A phenylalanine at the end of a helix is the landmark of this mostly helical site on Avd, a diversity-generating retroelement protein from Synechococcales. The binder is a nanobody of 122 residues, and both chains are numbered sequentially, not by an antibody scheme. Every structure and every effect on binding described here is a computed estimate, plausible perhaps, but never measured.

The target sequence is: MPILEATLELIRWFIPILHRLPRQHRFGLGDRLITNLYELMEQLALARFQREKLPILEPLAGRLHLIQLQTRLLHEFSLIDLRRYEHASRLIATIGRQHSGWLAQQRRPAAVPCPQP

The starting nanobody is: QVQLQESGGGLVQAGGSLRLSCAASGTIGRFSQMGWYRQAPGKEREFVATILLEIVTIYADSVKGRFTISRDNAKNTVYLQMNSLKPEDTAVYYCAVVQPLGDFDFDDAQYWGQGTQVTVSS

Predicted starting complex, target first:
């Protein structure tokens, strides 16, 4: 699954869940998680349009880690059940594998750069 | 193949507005991204704005709050509304499309227009 498709799927899936959180979690954990997901999506879209992609892609590892931690907290606070937690974790793992593959592709010293405008 | 045609450039006084359009011919995929770059004389081409799926918009810091990107998927057309123009916005503006070639987003094809001149006089 392409990284943008997986990211959009995760966002679409999370929105109704985060919208229904109890108020005390909606403005804290919920708001922080959806902000991180939107920032991830925006930075991935930016990386597609930039010549120098590594400065954009490298910090995203930390953002993905934070998204996973915030997702785990939703489960630990009993705000999502195990089935929802496992589903989110699979999508985050898919995004993580695609991100690692993109980093590896960008770090190849012998690769001929793709044509840029 | 995708061919791009920009329009809407011109000469405008500082503080004025222009609206650029870019029509794409050919097949554009579901996860294609459209956007704008610009190149001022003696400078490298720089990113201006991009849009994905009509709703995910990203802007260069230098244009945030002044420029708005939008897209009409029925017409395969991207727009750049440029308000509060400054002399430093003077450049050739290029339309670009990036779309997937395969199973990974990093296997992208990029297409460029010929550019349209925007000149902002003080």
């Amino acid at each position: 699954m392409p990284i943008l498709e997986a990211t959009l799927e995760l966002i679409r899936w999370f929105i109704p869940i985060l919208h229904r959180l109890p108020r005390q979690h909606r403005f804290g954990l919920g708001d922080r998680l959806i902000t991180n997901l939107y920032e991830l999506m925006e930075q991935l879209a930016l990386a597609r349009f930039q010549r120098e992609k590594l400065p954009i892609l490298e910090p995203l590892a930390g953002r993905l880690h934070l998204i996973q931690l915030q997702t785990r907290l939703l489960h630990e606070f009993s705000l999502i059940d195990l089935r929802r937690y496992e589903h989110a974790s699979r999508l985050i793992a898919t995004i993580g594998r695609q991100h690692s593959g993109w980093l590896a592709q960008q770090r190849r010293p012998a690769a001929v750069p793709c044509p840029q405008p | 193949q995708v061919q791009l045609q920009e329009s809407g450039g011109g000469l405008v006084q500082a503080g004025g507005s222009l609206r650029l359009s870019c029509a794409a011919s050919g097949t554009i995929g579901r996860f294609s991204q459209m956007g704008w770059y610009r190149q001022a004389p003696g400078k490298e081409r720089e990113f201006v704005a991009t849009i994905l799926l009509e709703i995910v918009t990203i802007y260069a810091d230098s244009v945030k709050g002044r420029f708005t990107i939008s897209r009409d998927n029925a017409k395969n057309t991207v727009y750049l509304q440029m308000n509060s123009l400054k002399p430093e916005d003077t450049a050739v503006y290029y339309c670009a499309v990036v779309q997937p070639l395969g199973d990974f987003d990093f296997d992208d094809a990029q297409y460029w227009g010929q550019g349209t001149q925007v000149t902002v006089s003080s």

In the starting model, the target's Phe49 is surrounded by the binder's Gln33, Tyr37, Phe47, Thr50, Ala96 and Val98. The binder's CDR2 lies across the target's Leu4, Leu8 and the helix leading to Phe49, while CDR3 reaches the target's amino terminus and the helix bearing Trp102. Each variant makes one swap in the best design so far, called the incumbent, and is compared with it.

In silico, threonine in place of Ile58, in CDR2, should lower affinity sharply. The isoleucine rests against the target's Glu42, Ala45 and Leu46, whereas the variant has no reliable docked arrangement. Threonine keeps the branched shape but brings a hydroxyl, which is probably costly to bury against this largely nonpolar patch.

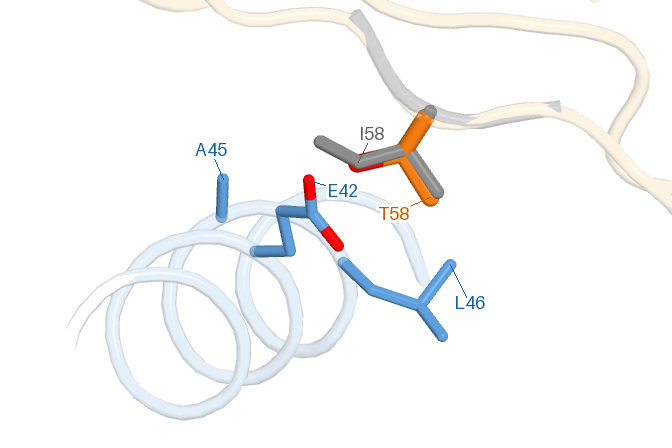
Threonine in place of Ile58 near the target's Glu42, Ala45 and Leu46, with the old side chain gray, the new one orange and target residues blue. Only one of the repeated predictions is pictured each time, with dashes for its possible hydrogen bonds; the description keeps to bonds found in a majority of the models.

Judged against the incumbent, arginine in place of Leu52, also in CDR2, confers greatly diminished predicted binding. Leucine meets the target's Leu4 in a simple hydrophobic contact. With arginine the complex cannot be modelled convincingly, perhaps because a long, charged side chain finds neither room nor water there.

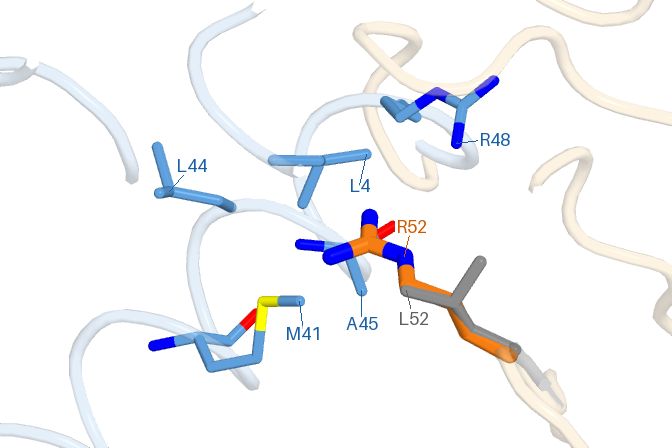
Arginine in place of Leu52, shown with the target's Leu4, Met41, Ala45 and Arg48.

With valine in place of Phe106, in CDR3, the modelled grip is far looser than before. The phenyl ring lies against the target's Gly101, Trp102 and Gln105, where the glycine lets a flat group approach the helix closely. Valine is presumably too short to cover this surface, and the variant's placement becomes uncertain.

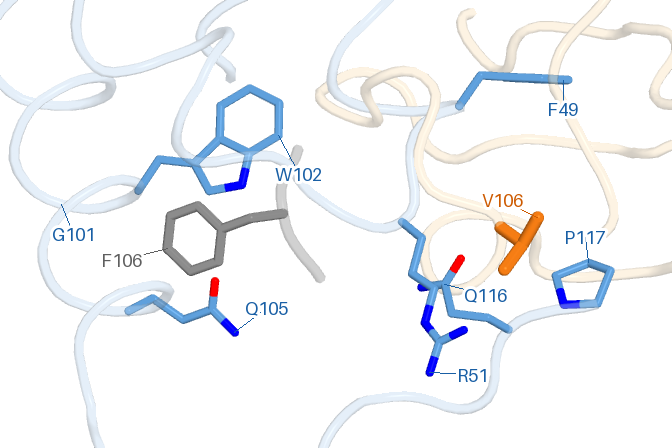
Valine in place of Phe106, shown with the target's Gly101, Trp102 and Gln105.

Aspartate in place of Val98, in CDR3, is expected to reduce affinity steeply. Valine fits against the target's Arg48 and Phe49. A carboxylate might seem a natural partner for that arginine, yet no credible complex emerges. The likely reason is that this position needs a nonpolar surface beside the aromatic ring, where a charge would be poorly solvated.

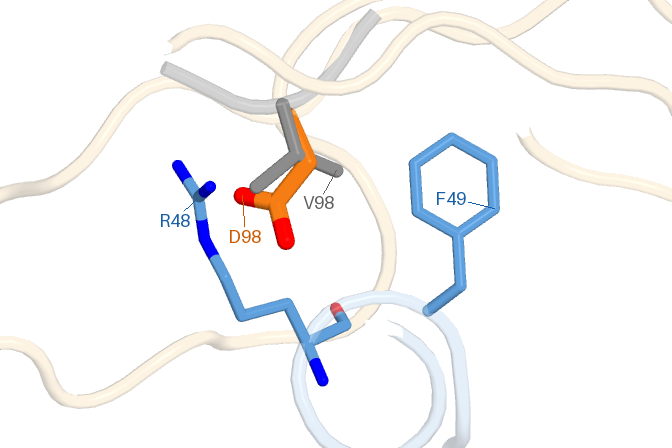
Aspartate in place of Val98, shown with the target's Arg48 and Phe49.

Asparagine in place of Gln33, in CDR1, leaves predicted binding much weaker than the incumbent's. The glutamine hydrogen-bonds to the target's Arg48 and to the backbone of Ala45, while lying against both residues and Phe49. Asparagine offers the same amide on a stem one carbon shorter, which probably puts those partners out of reach. Its model settles on no trustworthy orientation.

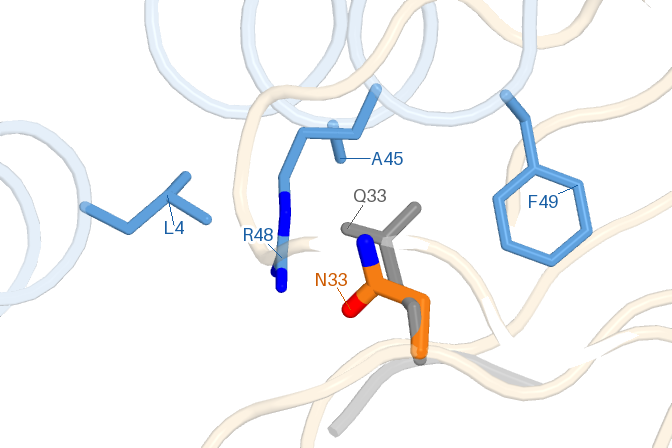
Asparagine in place of Gln33, shown with the target's Ala45, Arg48 and Phe49.

The variant with serine in place of Asp105, in CDR3, holds the target far more loosely in the prediction. Aspartate sits against the target's Pro2 and Ile3 and forms a hydrogen bond to the backbone of Ile3. Serine may be unable to maintain that arrangement while offering nothing in return, although the variant's model is too uncertain to show this.

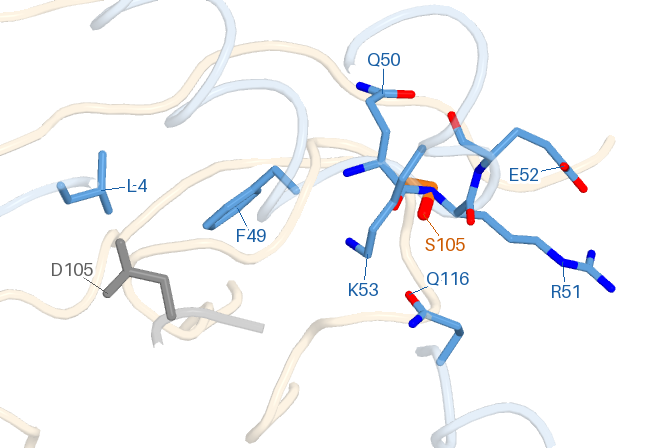
Serine in place of Asp105, overlaid on the incumbent's pose, with target residues including Leu4, Phe49 and Gln50.

In silico, threonine in place of Asp108, in CDR3, should not alter affinity appreciably. Aspartate forms a salt bridge with the target's Arg48, while threonine makes no lasting contact. The binder's framework residues Arg45 and Trp112 also lose their packing against the target's Pro117 and Gln116, respectively. Neither the bridge nor these tail contacts appears essential, and Asp108 stays.

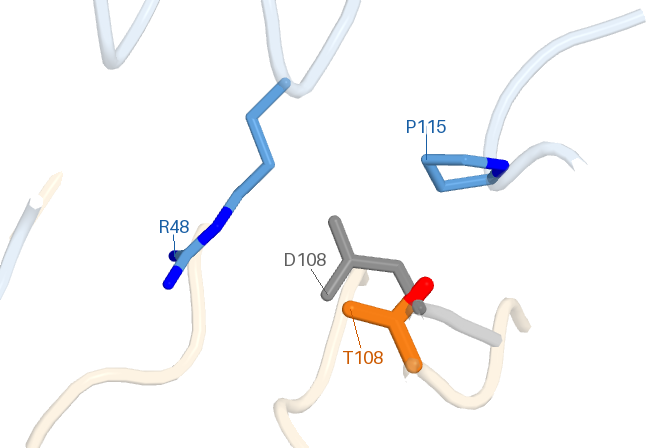
Threonine in place of Asp108, shown with the target's Arg48 and Pro115.

Against the incumbent, valine in place of Thr50, in CDR2, confers a large loss of computed binding. Threonine borders the target's Phe49, and a nonpolar side chain of nearly the same shape might seem well suited to that ring. Yet the variant fails to dock convincingly. The contacts do not explain why, though the hydroxyl may help organize the binder itself.

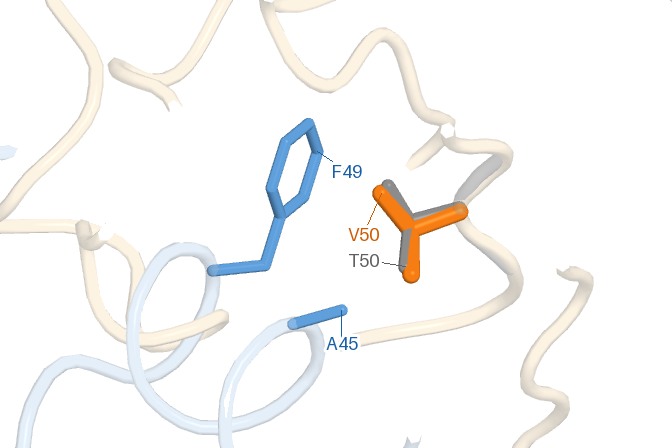
Valine in place of Thr50, shown with the target's Ala45 and Phe49.

With isoleucine in place of Leu53, in CDR2, the predicted grip is hardly tighter or looser than before. Both isomers lean on the target's Leu8, suggesting that this contact accepts either branching pattern. Framework packing against the target's tail again falls away without evident cost. The incumbent keeps its leucine.

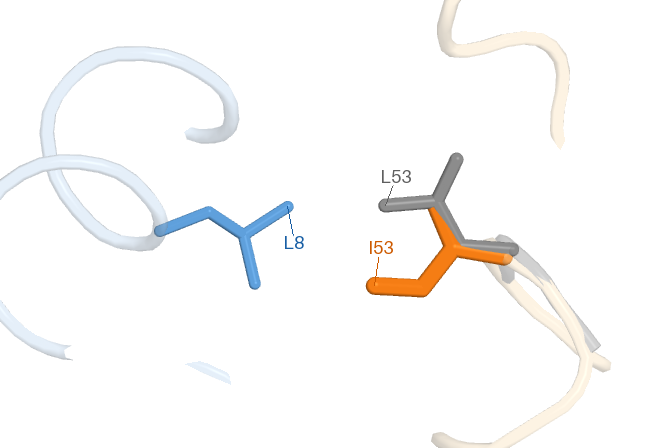
Isoleucine in place of Leu53, shown with the target's Leu8.

Glycine in place of Asp105 should raise affinity, according to the prediction. Aspartate's packing and its hydrogen bond to the backbone of the target's Ile3 disappear, and glycine merely grazes the target's Met1 and Pro2. Nearby, however, the binder's Phe106 now reaches the target's Gln98, and the binder's Asp107 hydrogen-bonds to the target's Gln105. The binder's Phe31 loses touch with the target's Leu8, and some tail contacts lapse. Since serine fares so poorly here, small size is an unlikely explanation; more probably, glycine's backbone freedom lets CDR3 settle against the Trp102 helix. This variant becomes the incumbent.

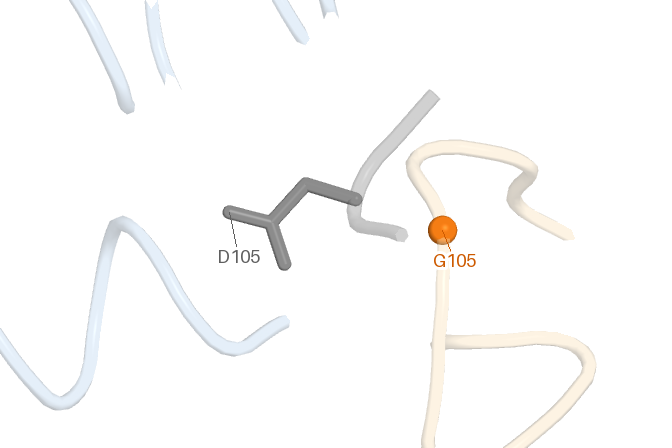
Glycine in place of Asp105, with the old binder laid onto the new pose and no target residue close enough to be drawn.

Judged against this glycine-bearing incumbent, leucine in place of Arg30, in CDR1, confers much poorer predicted binding. The arginine lies near the target's Arg12, an apparent repulsion that leucine would remove. Nevertheless, the variant has no dependable position on the target. The arginine evidently contributes something that this pairing of like charges does not reveal.

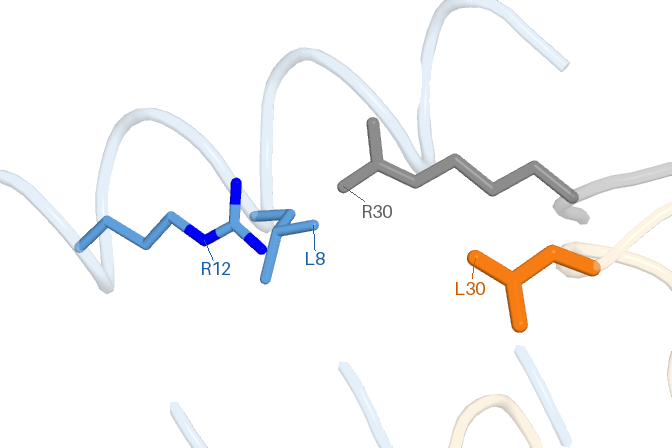
Leucine in place of Arg30, shown with the target's Leu8 and Arg12.

The modelled hold of the variant with arginine in place of Asp108 is far looser than before. The salt bridge to the target's Arg48 cannot survive the charge reversal, and the docking becomes doubtful. Because neutral threonine is tolerated here, the penalty probably comes from setting a bulky cation beside Arg48 more than from losing the bridge.

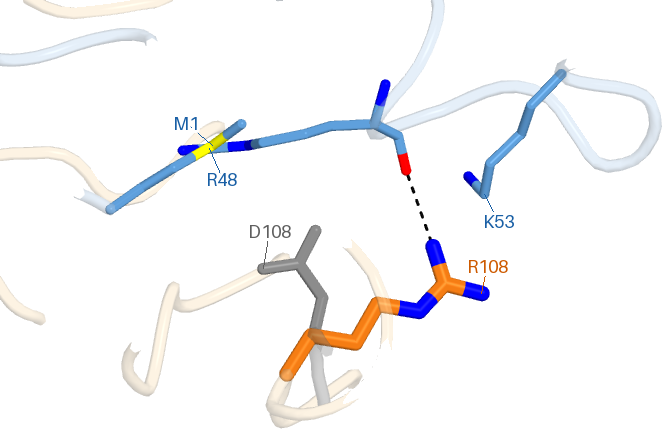
Arginine in place of Asp108, shown with the target's Met1, Arg48 and Lys53.

In silico, tryptophan in place of Phe31, in CDR1, should leave affinity about where it is. Phenylalanine covers the target's Leu4 and Glu5, with a backbone hydrogen bond to the target's Arg48. Tryptophan preserves these interactions and extends to the target's Leu8. There seems to be room for the larger ring but little reward for it, so Phe31 remains.

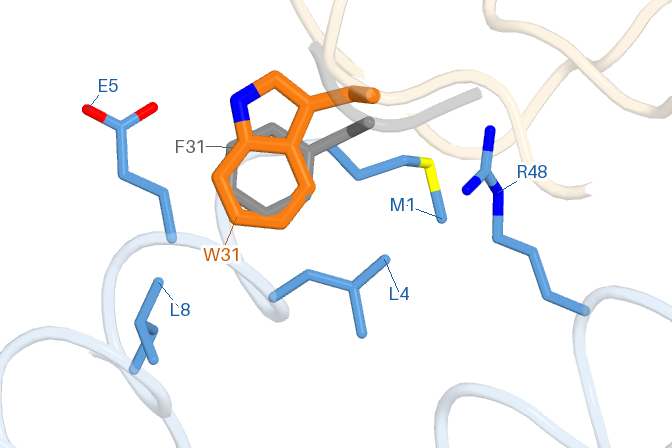
Tryptophan in place of Phe31, shown with the target's Leu4, Glu5, Leu8 and Arg48.

Relative to the incumbent, arginine in place of Asp103, in CDR3, greatly diminishes predicted binding. Aspartate only brushes the target's Pro2, yet the variant cannot be placed with any assurance. So slight a contact does not account for the loss. The loop's shape, or its electrostatic match to the target, may depend on negative charge here.

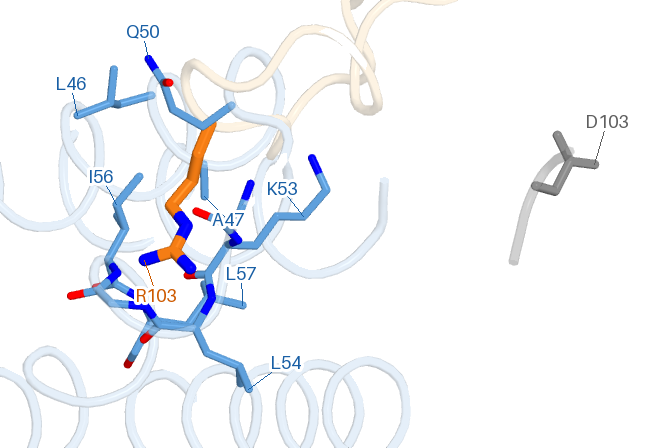
Arginine in place of Asp103, overlaid on the incumbent's pose, with target residues including Gln50, Glu52 and Lys53.

With tyrosine in place of Arg30, the computed grip is much looser than before. Like leucine, tyrosine removes the positive charge near the target's Arg12, and it too leaves the complex poorly defined. Neither an aliphatic nor an aromatic replacement serves, which suggests that arginine's charge or long, flexible reach matters despite its neighbor.

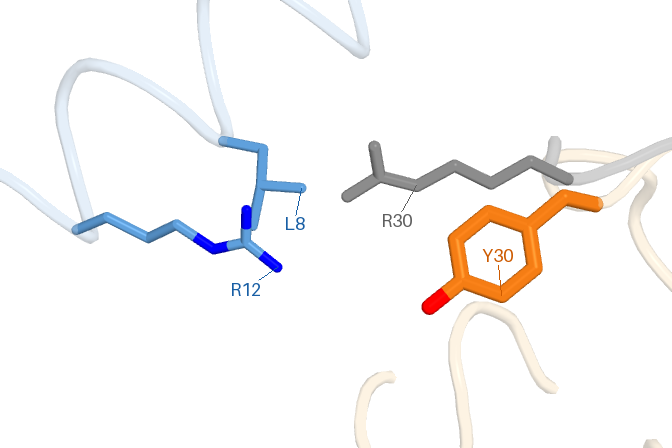
Tyrosine in place of Arg30, shown with the target's Leu8 and Arg12.

Aspartate in place of Phe31 should lower modelled affinity severely. The packing on the target's Leu4 and Glu5 and the backbone bond to Arg48 are lost, leaving a carboxylate near the like-charged Glu5. The whole binder shifts: its Asp107 releases the target's Gln105, its Arg30 moves away from the target's Arg12, and its Phe104 replaces Phe106 against the target's Gln98. Lost nonpolar cover and repulsion plausibly act together.

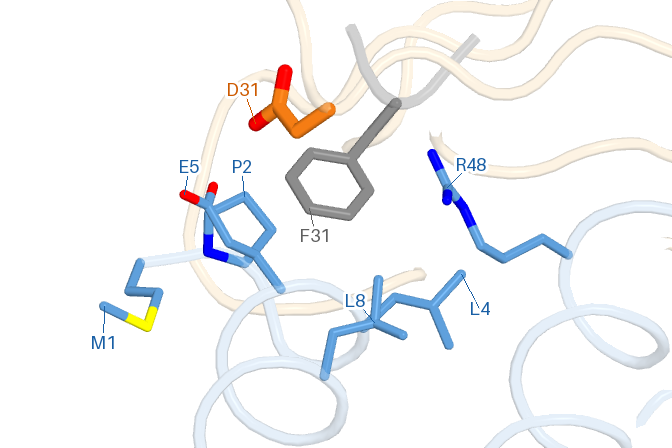
Aspartate in place of Phe31, shown with the target's Leu4, Glu5, Leu8 and Arg48.

Compared with the incumbent, asparagine in place of Phe31 confers far weaker predicted binding. No convincing complex remains to replace the ring's contacts with the target's Leu4 and Glu5. Asparagine resembles aspartate but is neutral, so repulsion alone cannot explain both losses. Taken with the tolerance for tryptophan, they point to a need for a large hydrophobic side chain.

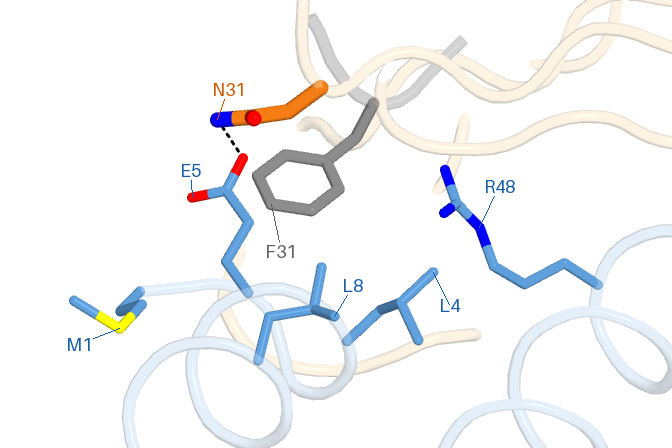
Asparagine in place of Phe31, shown with the target's Leu4, Glu5, Leu8 and Arg48.

With valine in place of Ile58, the predicted grip is tighter than before. Valine touches the target's Glu42 and Leu46, just as isoleucine does in the incumbent, so the contacts do not explain the gain; the shorter side chain may simply fit more comfortably. Threonine has almost the same shape and fares far worse, which implies that nonpolar character matters here. The valine joins Gly105 in the incumbent.

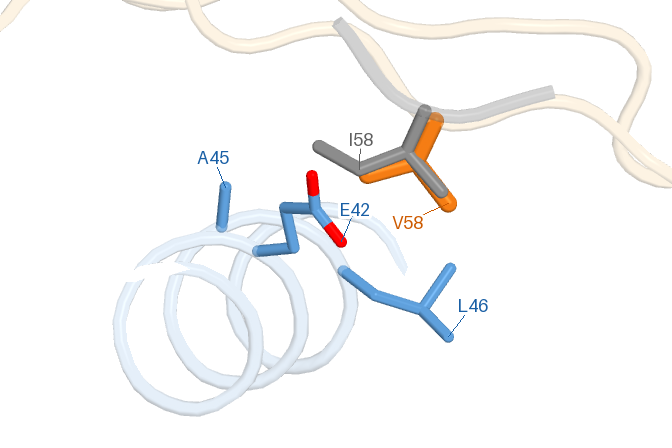
Valine in place of Ile58, shown with the target's Glu42, Ala45 and Leu46.

In silico, glutamate in place of Asp103 should raise affinity. Aspartate skims the target's Pro2, and glutamate comes only marginally into contact with Met1 and Pro2, so no firm new interaction explains the improvement. Alongside the poor result for arginine, it suggests that this position prefers an acid, perhaps one with a longer reach. The swap is carried forward.

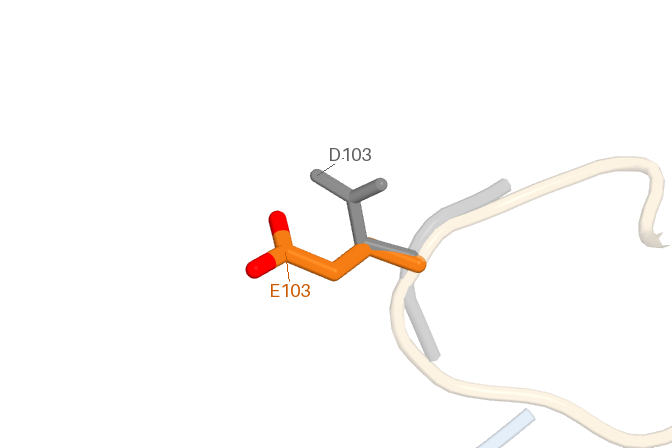
Glutamate in place of Asp103, with no target residue close enough to be drawn.

The best design overall thus carries valine in place of Ile58, glutamate in place of Asp103 and glycine in place of Asp105. It is predicted to bind far better than the starting nanobody, through a confidently modelled interface. In this model the binder's Arg30 forms a salt bridge with the target's Glu5, a possible clue to why its replacements fare badly.

Its sequence is: QVQLQESGGGLVQAGGSLRLSCAASGTIGRFSQMGWYRQAPGKEREFVATILLEIVTVYADSVKGRFTISRDNAKNTVYLQMNSLKPEDTAVYYCAVVQPLGEFGFDDAQYWGQGTQVTVSS

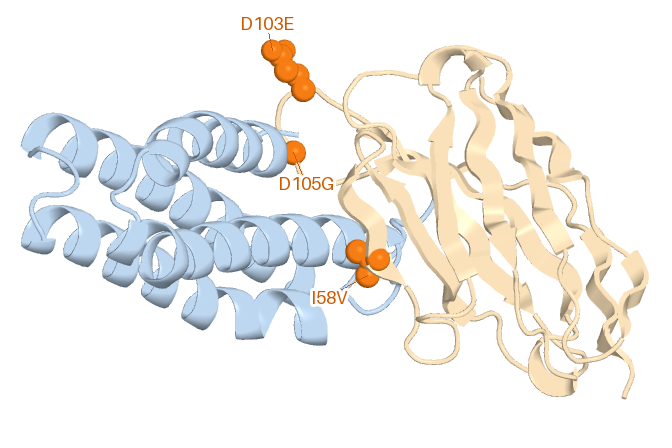
The whole final complex, with the target pale blue, the binder pale orange and the side chains that differ from the start as orange spheres.

For this target, the predictions favor a binder that encloses Phe49 and the adjoining Arg48, using a full-length glutamine at position 33, threonine at 50 and nonpolar valine at 98. The binder's Tyr37, Phe47 and Ala96 complete that enclosure, though they remain untested. Around it, the favored side chains are an aromatic at 31 over the target's Leu4 and Glu5, leucine at 52, leucine or isoleucine at 53, valine at 58 against the target's Leu46, and phenylalanine at 106 against the Trp102 helix. The models also prefer arginine at binder position 30, glutamate at 103 and flexible glycine at 105, while the salt bridge from 108 and the contacts with the target's tail appear dispensable. They argue against polar or charged groups at 31, 52, 58 and 98, arginine at 103 or 108, serine at 105, shorter side chains at 33 or 106, and hydrophobic replacements at 30 or 50.